# Substitutions in a minibinder against a Centruroides phosphohydrolase

The target was a diphosphoinositol polyphosphate phosphohydrolase 1-like protein from Centruroides, possibly a single domain of it.

Target sequence: MVDYSRTFFDDGFRRRAACVCVRNEEEKEVLLVSSRKNENWWIIPGGGINLNEEPAVAATREVKEEAGVIGKLDRFLGIFENTKSCYRTFVYVLIVTEELSEWEDLKRIGRKRKWFHIKEAMEIIYKSHEKDYLKQLINSQNKL

Starting binder: SERERRARERAAANEALIQGLSPDAQRKLRKLAEALATGRSVGVNTRGFSPADHAAVFQILRNN

Predicted complex (target, then binder):
Amino acid sequence: MVDYSRTFFDDGFRRRAACVCVRNEEEKEVLLVSSRKNENWWIIPGGGINLNEEPAVAATREVKEEAGVIGKLDRFLGIFENTKSCYRTFVYVLIVTEELSEWEDLKRIGRKRKWFHIKEAMEIIYKSHEKDYLKQLINSQNKL
Amino acid sequence: SERERRARERAAANEALIQGLSPDAQRKLRKLAEALATGRSVGVNTRGFSPADHAAVFQILRNN
């Protein structure tokens, strides 16, 4: 059973999980969601890891809840710190296989989702630290 | 202290997982485990990992 309590690293940083959601195995397009604070701000879907919840499970749950997508959790990308807001995010690549027509955050807050070519996503992502997730995605492509 | 004991236990558990993997996976996962222990950001190139390598990643992350 998932307890929805927030979880933290030993140094007090909050534990979060997220996915870079790609349209297919070419990994040329990524899915962003609108921010709750401003619908014109585009962000990587993700959120807090619950008590007794594994990071991979949290990442998959968050993208289903926020972006309404299901897919293959293909690989781990890394751990990325937001020092200012005191959290670290476990980030994965998820290859989308299904886009739901109704999902939790659409219903709850009208959250939008949109596909961007990766170059456009690099420019438009509102949270600058999330650009590091895209940089790592690109870096992992170049080491074939 | 209790924090220090937990850190040593995690390090020992992680090392046990890592020792059974290929040299490339060992190098990458030691870097990951070290970053977790010291609270630093780390990117890891896991493309081409075997199922066993992915399972080791999962277990290391689960412990943190």
């Amino acid at each position: 059973m998932v307890d929805y309590s927030r979880t933290f690293f030993d140094d007090g940083f909050r534990r979060r999980a997220a996915c870079v959601c790609v349209r297919n195995e070419e990994e040329k397009e990524v899915l962003l969601v609108s921010s709750r604070k401003n619908e014109n701000w585009w962000i990587i879907p993700g959120g807090g890891i619950n008590l007794n919840e594994e990071p991979a499970v949290a990442a998959t749950r968050e993208v289903k809840e926020e972006a309404g997508v299901i897919g293959k959790l293909d690989r781990f990308l890394g751990i990325f710190e937001n020092t200012k807001s005191c959290y670290r995010t476990f980030v994965y690549v998820l290859i989308v296989t299904e886009e739901l027509s109704e999902w939790e955050d659409l219903k709850r807050i009208g959250r939008k989702r949109k596909w961007f070519h990766i170059k456009e996503a690099m420019e438009i992502i509102y949270k600058s630290h999330e650009k590091d997730y895209l940089k790592q995605l690109i870096n992992s492509q170049n080491k074939l | 202290s209790e924090r220090e004991r937990r850190a040593r236990e995690r390090a020992a558990a992680n090392e046990a997982l890592i020792q059974g993997l290929s040299p490339d996976a060992q190098r990458k996962l030691r870097k990951l485990a070290e970053a977790l222990a010291t609270g630093r950001s780390v990117g890891v190139n896991t493309r081409g990992f075997s199922p066993a390598d992915h399972a080791a990643v999962f277990q290391i992350l689960r412990n943190n």

The site centred on the target's strand residues Arg75 to Glu81, with Phe90 and Tyr92 nearby and charged residues such as Asp10, Arg15 and Glu27 around them. The 64-residue binder had three helices. The loop between helices 2 and 3 paired with the target's backbone at Leu77 and Ile79.

All structures and binding outcomes here were computed, and none was measured. Each candidate was compared with the baseline, the best design up to that point.

## L32G + S41W

L32G + S41W ranked far worse than the starting design. Binder Leu32, in helix 2, had packed against target Phe76 and Ile79, while loop residue Ser41 had hydrogen-bonded to the target's Glu81 backbone. No reliable pose emerged. Glycine removes packing surface and tryptophan adds considerable bulk, so either could have been responsible.

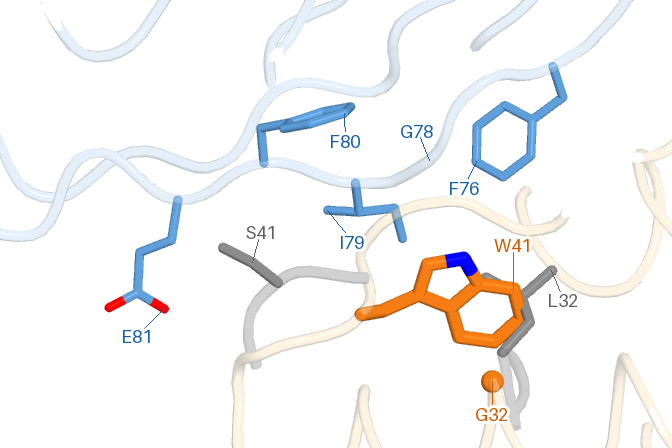
S41W and L32G near target Phe76, Ile79 and Glu81, with old side chains gray, new ones orange and target residues blue. In every panel, a dashed line is a polar contact in that particular model; the description keeps to bonds found in a majority of the models.

## R3Y + N45V

Predicted affinity fell with R3Y + N45V. In helix 1, Tyr3 packed on and hydrogen-bonded to target Asp10, which arginine had only grazed. In the loop, however, Val45 gave up asparagine's packing on target Ser140, and the bridge from binder Arg47 to target Glu27 disappeared. These loop losses may have outweighed the gains.

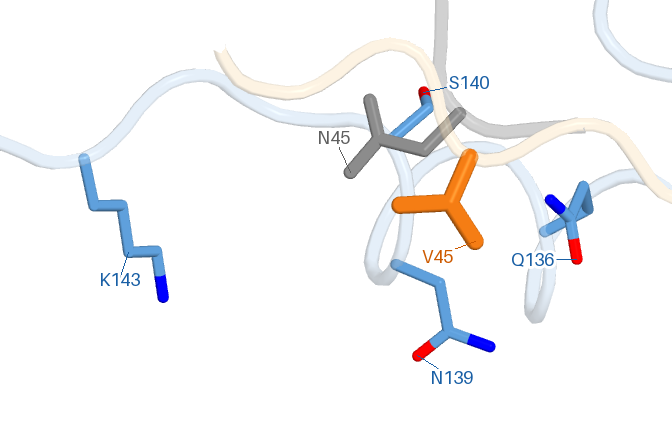
N45V beside target Gln136, Asn139 and Ser140.

## L32A + R62E

With L32A + R62E, predicted binding was far weaker. The complex could not be modelled with confidence. Alanine shortened the binder side chain covering target Phe76 and Ile79. In helix 3, glutamate replaced an arginine that had formed a salt bridge with target Glu54, plausibly turning attraction into repulsion.

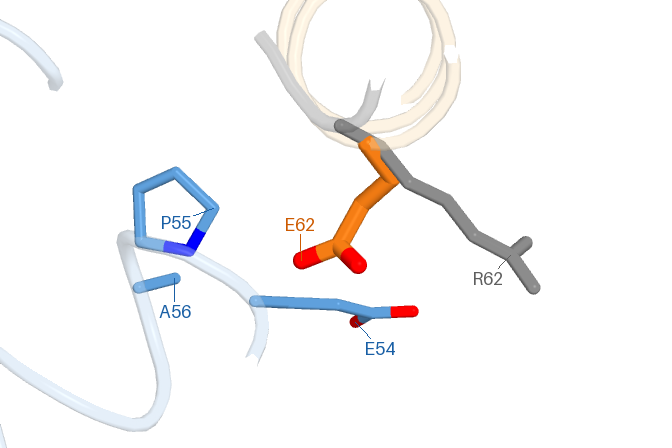
R62E laid onto the earlier design's pose, near target Glu54 and Pro55.

## H54L + L61A

H54L + L61A underperformed in silico. Both positions lay in helix 3. Leu54 lost histidine's packing on target Arg75 and only brushed Asp74. Ala61 still met target Phe90 but no longer reached Phe76 or Tyr92. Either loss could have mattered.

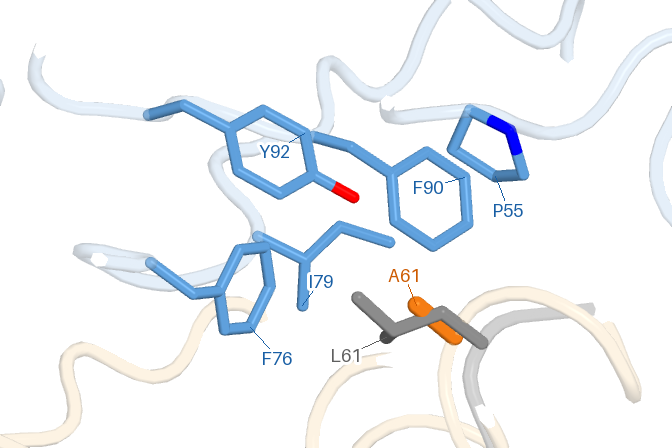
L61A facing target Phe76, Phe90 and Tyr92.

## V42L + L61E

Predicted affinity rose with V42L + L61E, which became the baseline. Loop residue Leu42 kept the backbone hydrogen bond to target Ile79, though not valine's packing there. Glu61 preserved the contacts with target Phe76, Phe90 and Tyr92 and added a hydrogen bond to Tyr92, whose hydroxyl suits a carboxylate. Binder Leu36 also reached target Phe90, and binder Val44 gained a backbone hydrogen bond to target Gln136. Neither substitution could be credited alone.

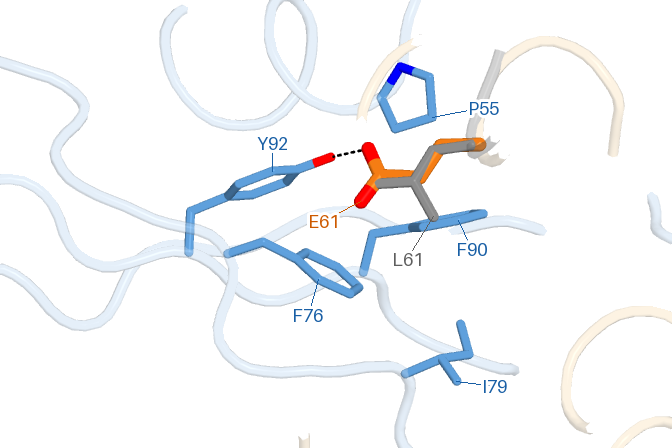
L61E among target Phe76, Phe90 and Tyr92.

## L36E + R62A

L36E + R62A ranked far worse. No dependable binding arrangement was found. Glutamate put a charge where helix 2 had rested on the target's hydrophobic Ile79 and Phe90, a likely mismatch. Alanine also removed the arginine that had paired with target Glu54.

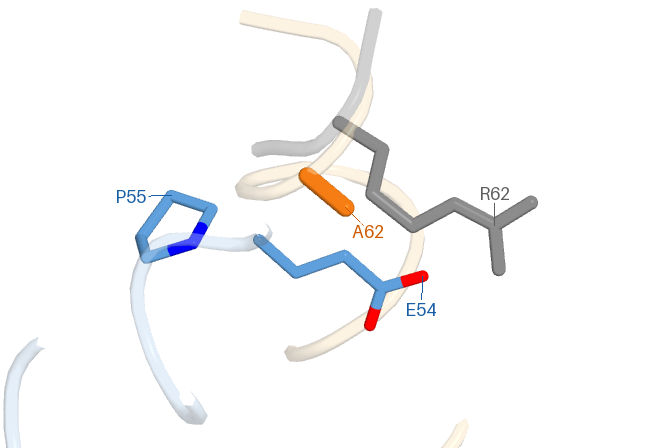
R62A next to target Glu54 and Pro55.

## R47Y + E61Y

Predicted affinity dropped sharply for R47Y + E61Y. The binder's placement became uncertain. Its loop residue Arg47 had bridged to target Glu27 and packed on Lys143, despite sitting near the like-charged Arg75. Tyrosine could not supply that salt bridge, and the other new tyrosine, at 61, may have crowded the target's aromatic patch.

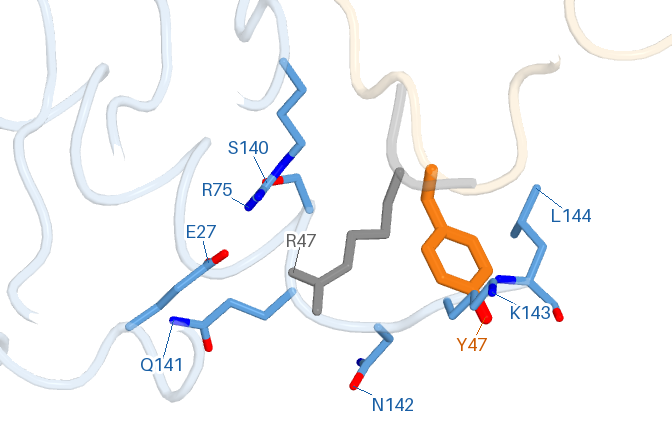
R47Y laid onto the earlier design's pose, near target Glu27, Arg75 and Lys143.

## R3M + N64S

R3M + N64S outperformed the baseline in silico and was carried forward. Arg3 had by then been packing on target Asp10, whereas Met3 made no persistent contact. At the binder's C-terminus, Ser64 hydrogen-bonded to target Arg15, as the Asn64 backbone had done. These contacts did not clearly explain the gain.

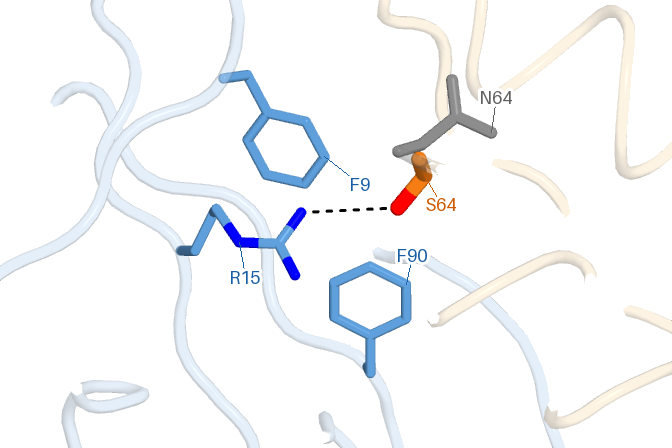
N64S near target Phe9, Arg15 and Phe90.

## M3R + N45D

Predicted binding was much weaker with M3R + N45D. The model settled on no convincing pose. Binder Asn45 had packed on target Ser140 and hydrogen-bonded to the Asn142 backbone. Earlier baselines had tolerated Arg3, so suspicion fell on Asp45, which adds a charge and lacks asparagine's side-chain hydrogen-bond donor.

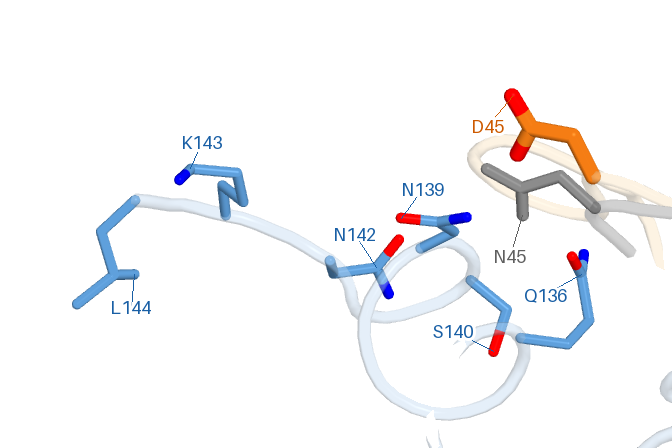
N45D beside target Ser140, Asn142 and Lys143.

## V44A + E61W

V44A + E61W underperformed by a wide margin in silico. Ala44 kept the loop's backbone hydrogen bonds to target Leu77 and Gln136. Trp61 left target Phe76 and Tyr92, lying instead against Arg15, Ile49, Pro55 and Phe90. Binder Asn45, Arg47 and His54 all lost packing, suggesting a shifted fit, perhaps to accommodate the large ring.

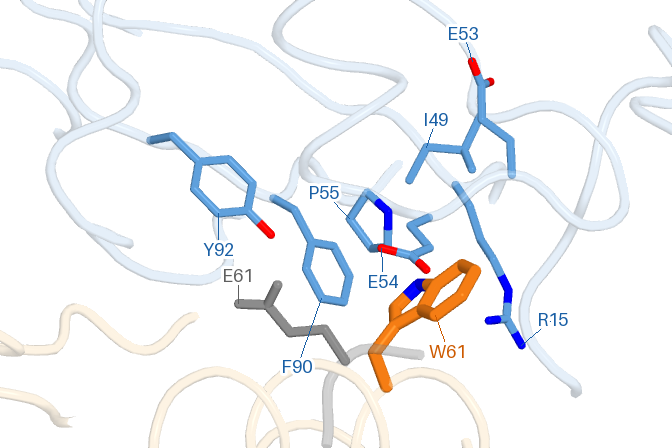
E61W among target Arg15, Ile49, Pro55 and Phe90.

## L36F + E61R

Predicted affinity fell steeply with L36F + E61R. There was no trustworthy pose to inspect. Phenylalanine may have been too large for the binder's contact with target Ile79 and Phe90. Arginine reversed the charge of the binder residue that had hydrogen-bonded to target Tyr92, and lengthened it too.

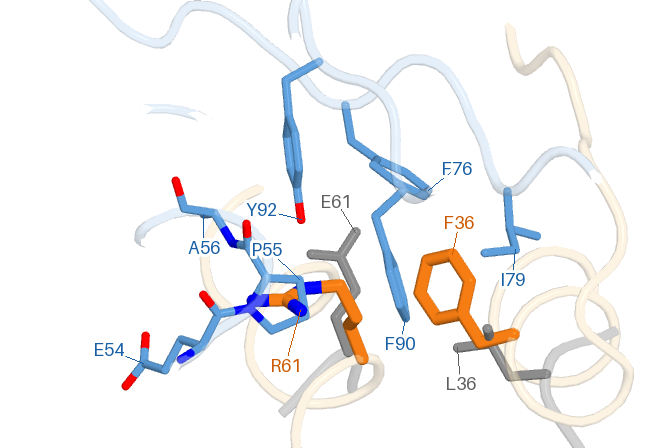
E61R and L36F laid onto the earlier design's pose, near target Ile79, Phe90 and Tyr92.

## S41R + V57F

S41R + V57F ranked far below the baseline. The binder could not be placed reliably. Its Ser41 had bonded to the target's Glu81 backbone, and Val57 in helix 3 had packed on target Phe76. Both replacements were much larger, so crowding was a plausible cause.

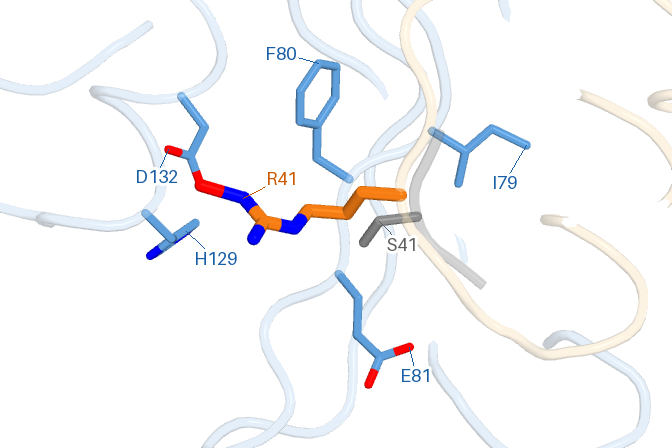
S41R near target Ile79, Phe80 and Glu81.

## G43N + H54R

For G43N + H54R, predicted binding was far weaker. Binder Gly43 had sat in the loop, only skimming the target, while Asn43 packed on target Phe80 and Gln136. Arg54 traded histidine's packing on target Arg75 for a hydrogen bond to the Asp74 backbone. Binder Ser41 lost its bond to target Glu81, so the added side chain at 43 may have displaced the loop.

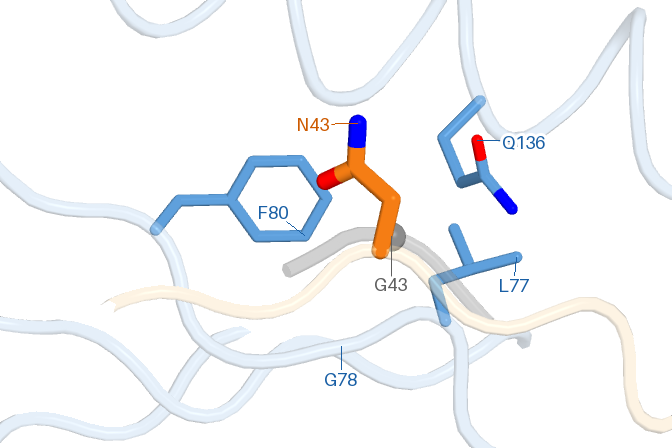
G43N beside target Gly78, Phe80 and Gln136.

## L42K + S64L

L42K + S64L cut predicted affinity sharply. The modelled complex was too uncertain to interpret. Lysine brought a charge to the loop position paired with hydrophobic target Ile79, and leucine removed the binder hydroxyl available to target Arg15. Either could have been costly.

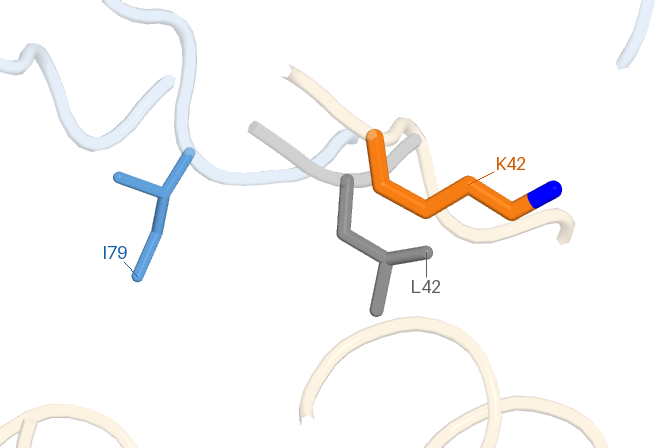
L42K next to target Ile79.

## L36V + L42D

In silico, L36V + L42D greatly underperformed. The shorter Val36 retained target Ile79 but lost Phe90. Asp42 made no lasting contact, and the hydrogen bonds from binder Ser41, Asn45 and Thr46 to the target's backbone vanished too. Aspartate favors strand geometry poorly, which may have loosened the loop's pairing.

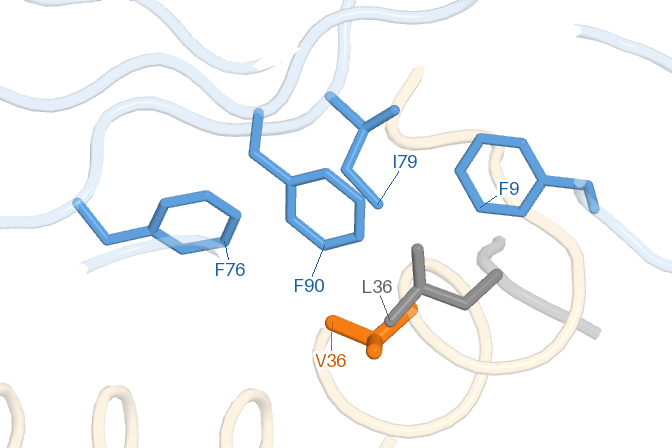
L36V near target Phe76, Ile79 and Phe90.

## L36I + L42I

L36I + L42I ranked worse. Ile42 kept the backbone bond to target Ile79 and added packing there, but Ile36, like valine, missed target Phe90. Side-chain shape at binder position 36 therefore seemed to matter, although the pair did not isolate it.

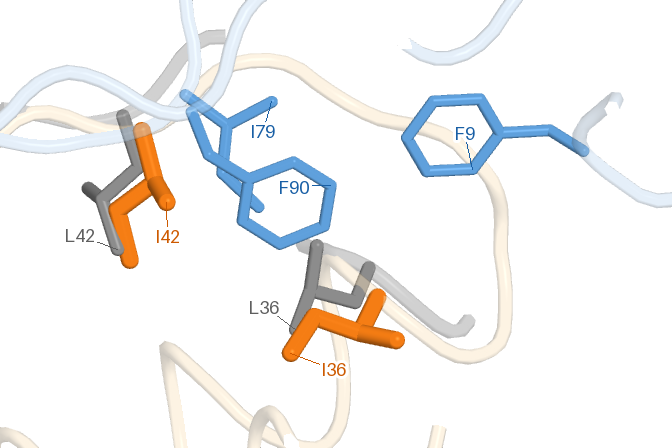
L42I and L36I around target Ile79 and Phe90.

## L42F + V44A

Predicted binding weakened greatly with L42F + V44A. Phe42 kept its backbone bond and packed on target Phe76 and Ile79, but Ala44 lost the backbone pairing with target Leu77. The ring may have pushed the loop out of line, or alanine may have supported its extended shape less well than valine.

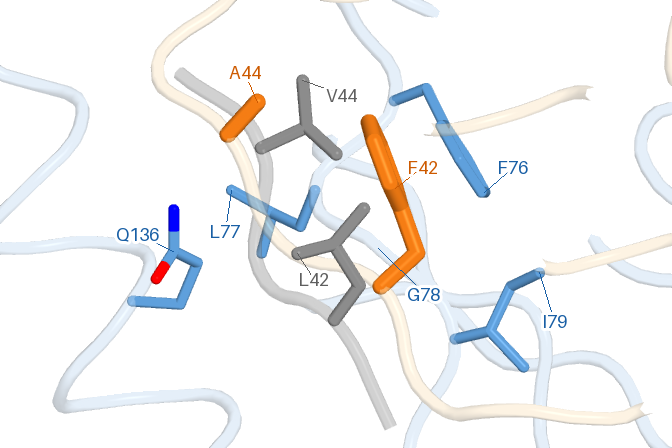
L42F and V44A along target Phe76, Leu77 and Ile79.

## F58H + E61A

Predicted affinity rose with F58H + E61A, and both substitutions were kept. In helix 3, His58 retained phenylalanine's packing on target Tyr92 but left Ala56. Ala61 gave up target Phe76 and Tyr92, packed on Pro55 and Phe90, and hydrogen-bonded through its backbone to Arg15. Binder Ser64 also came to rest on target Phe9. Smaller side chains may have let the helix end settle differently. Alanine at 61 had ranked worse alongside H54L, so it was no guarantee of a gain.

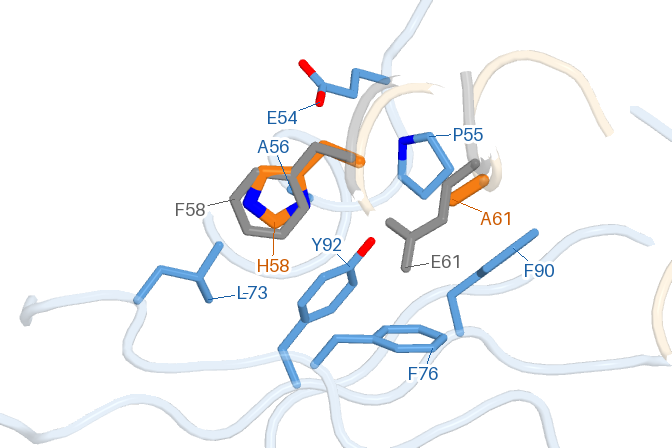
E61A and F58H near target Pro55, Phe90 and Tyr92.

## The final design

The last candidate was the best overall, ranking far better than the start, with a confidently predicted interface. Its net substitutions were R3M + V42L + F58H + L61A + N64S.

Final binder: SEMERRARERAAANEALIQGLSPDAQRKLRKLAEALATGRSLGVNTRGFSPADHAAVHQIARNS

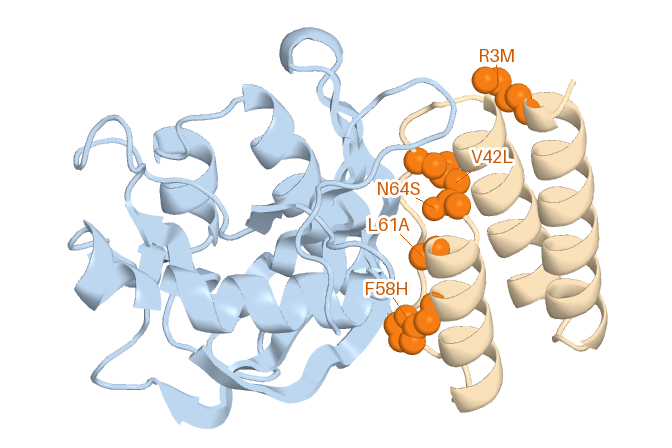
The final complex, with the target pale blue, the binder pale orange and side chains that differ from the start as orange spheres.

## What the predictions favored

The predictions favored a binder loop hydrogen-bonded along the target's backbone from Phe76 to Glu81, with small Ser41 and Gly43, aliphatic Leu42 and Val44, and neutral, polar Asn45 and Thr46. Binder Leu32, Leu36 and Val57 covered the target's hydrophobic patch of Phe76, Ile79 and Phe90, and every candidate replacing one of them ranked worse.

Around that core, the favored binder had His54 against target Arg75, His58 against Tyr92, and arginines at 6 and 10 for target Asp10 and at 47 for Glu27. Position 61 accepted alanine, glutamate or leucine, depending on context.

The predictions argued against tyrosine, tryptophan or arginine at binder position 61, bulk at 41, charge at 36, 42 or 45, and removal of Arg62. Because substitutions came in pairs, these preferences remained inferences. Added contacts repeatedly failed to help when the loop lost its hydrogen bonds to the target's backbone.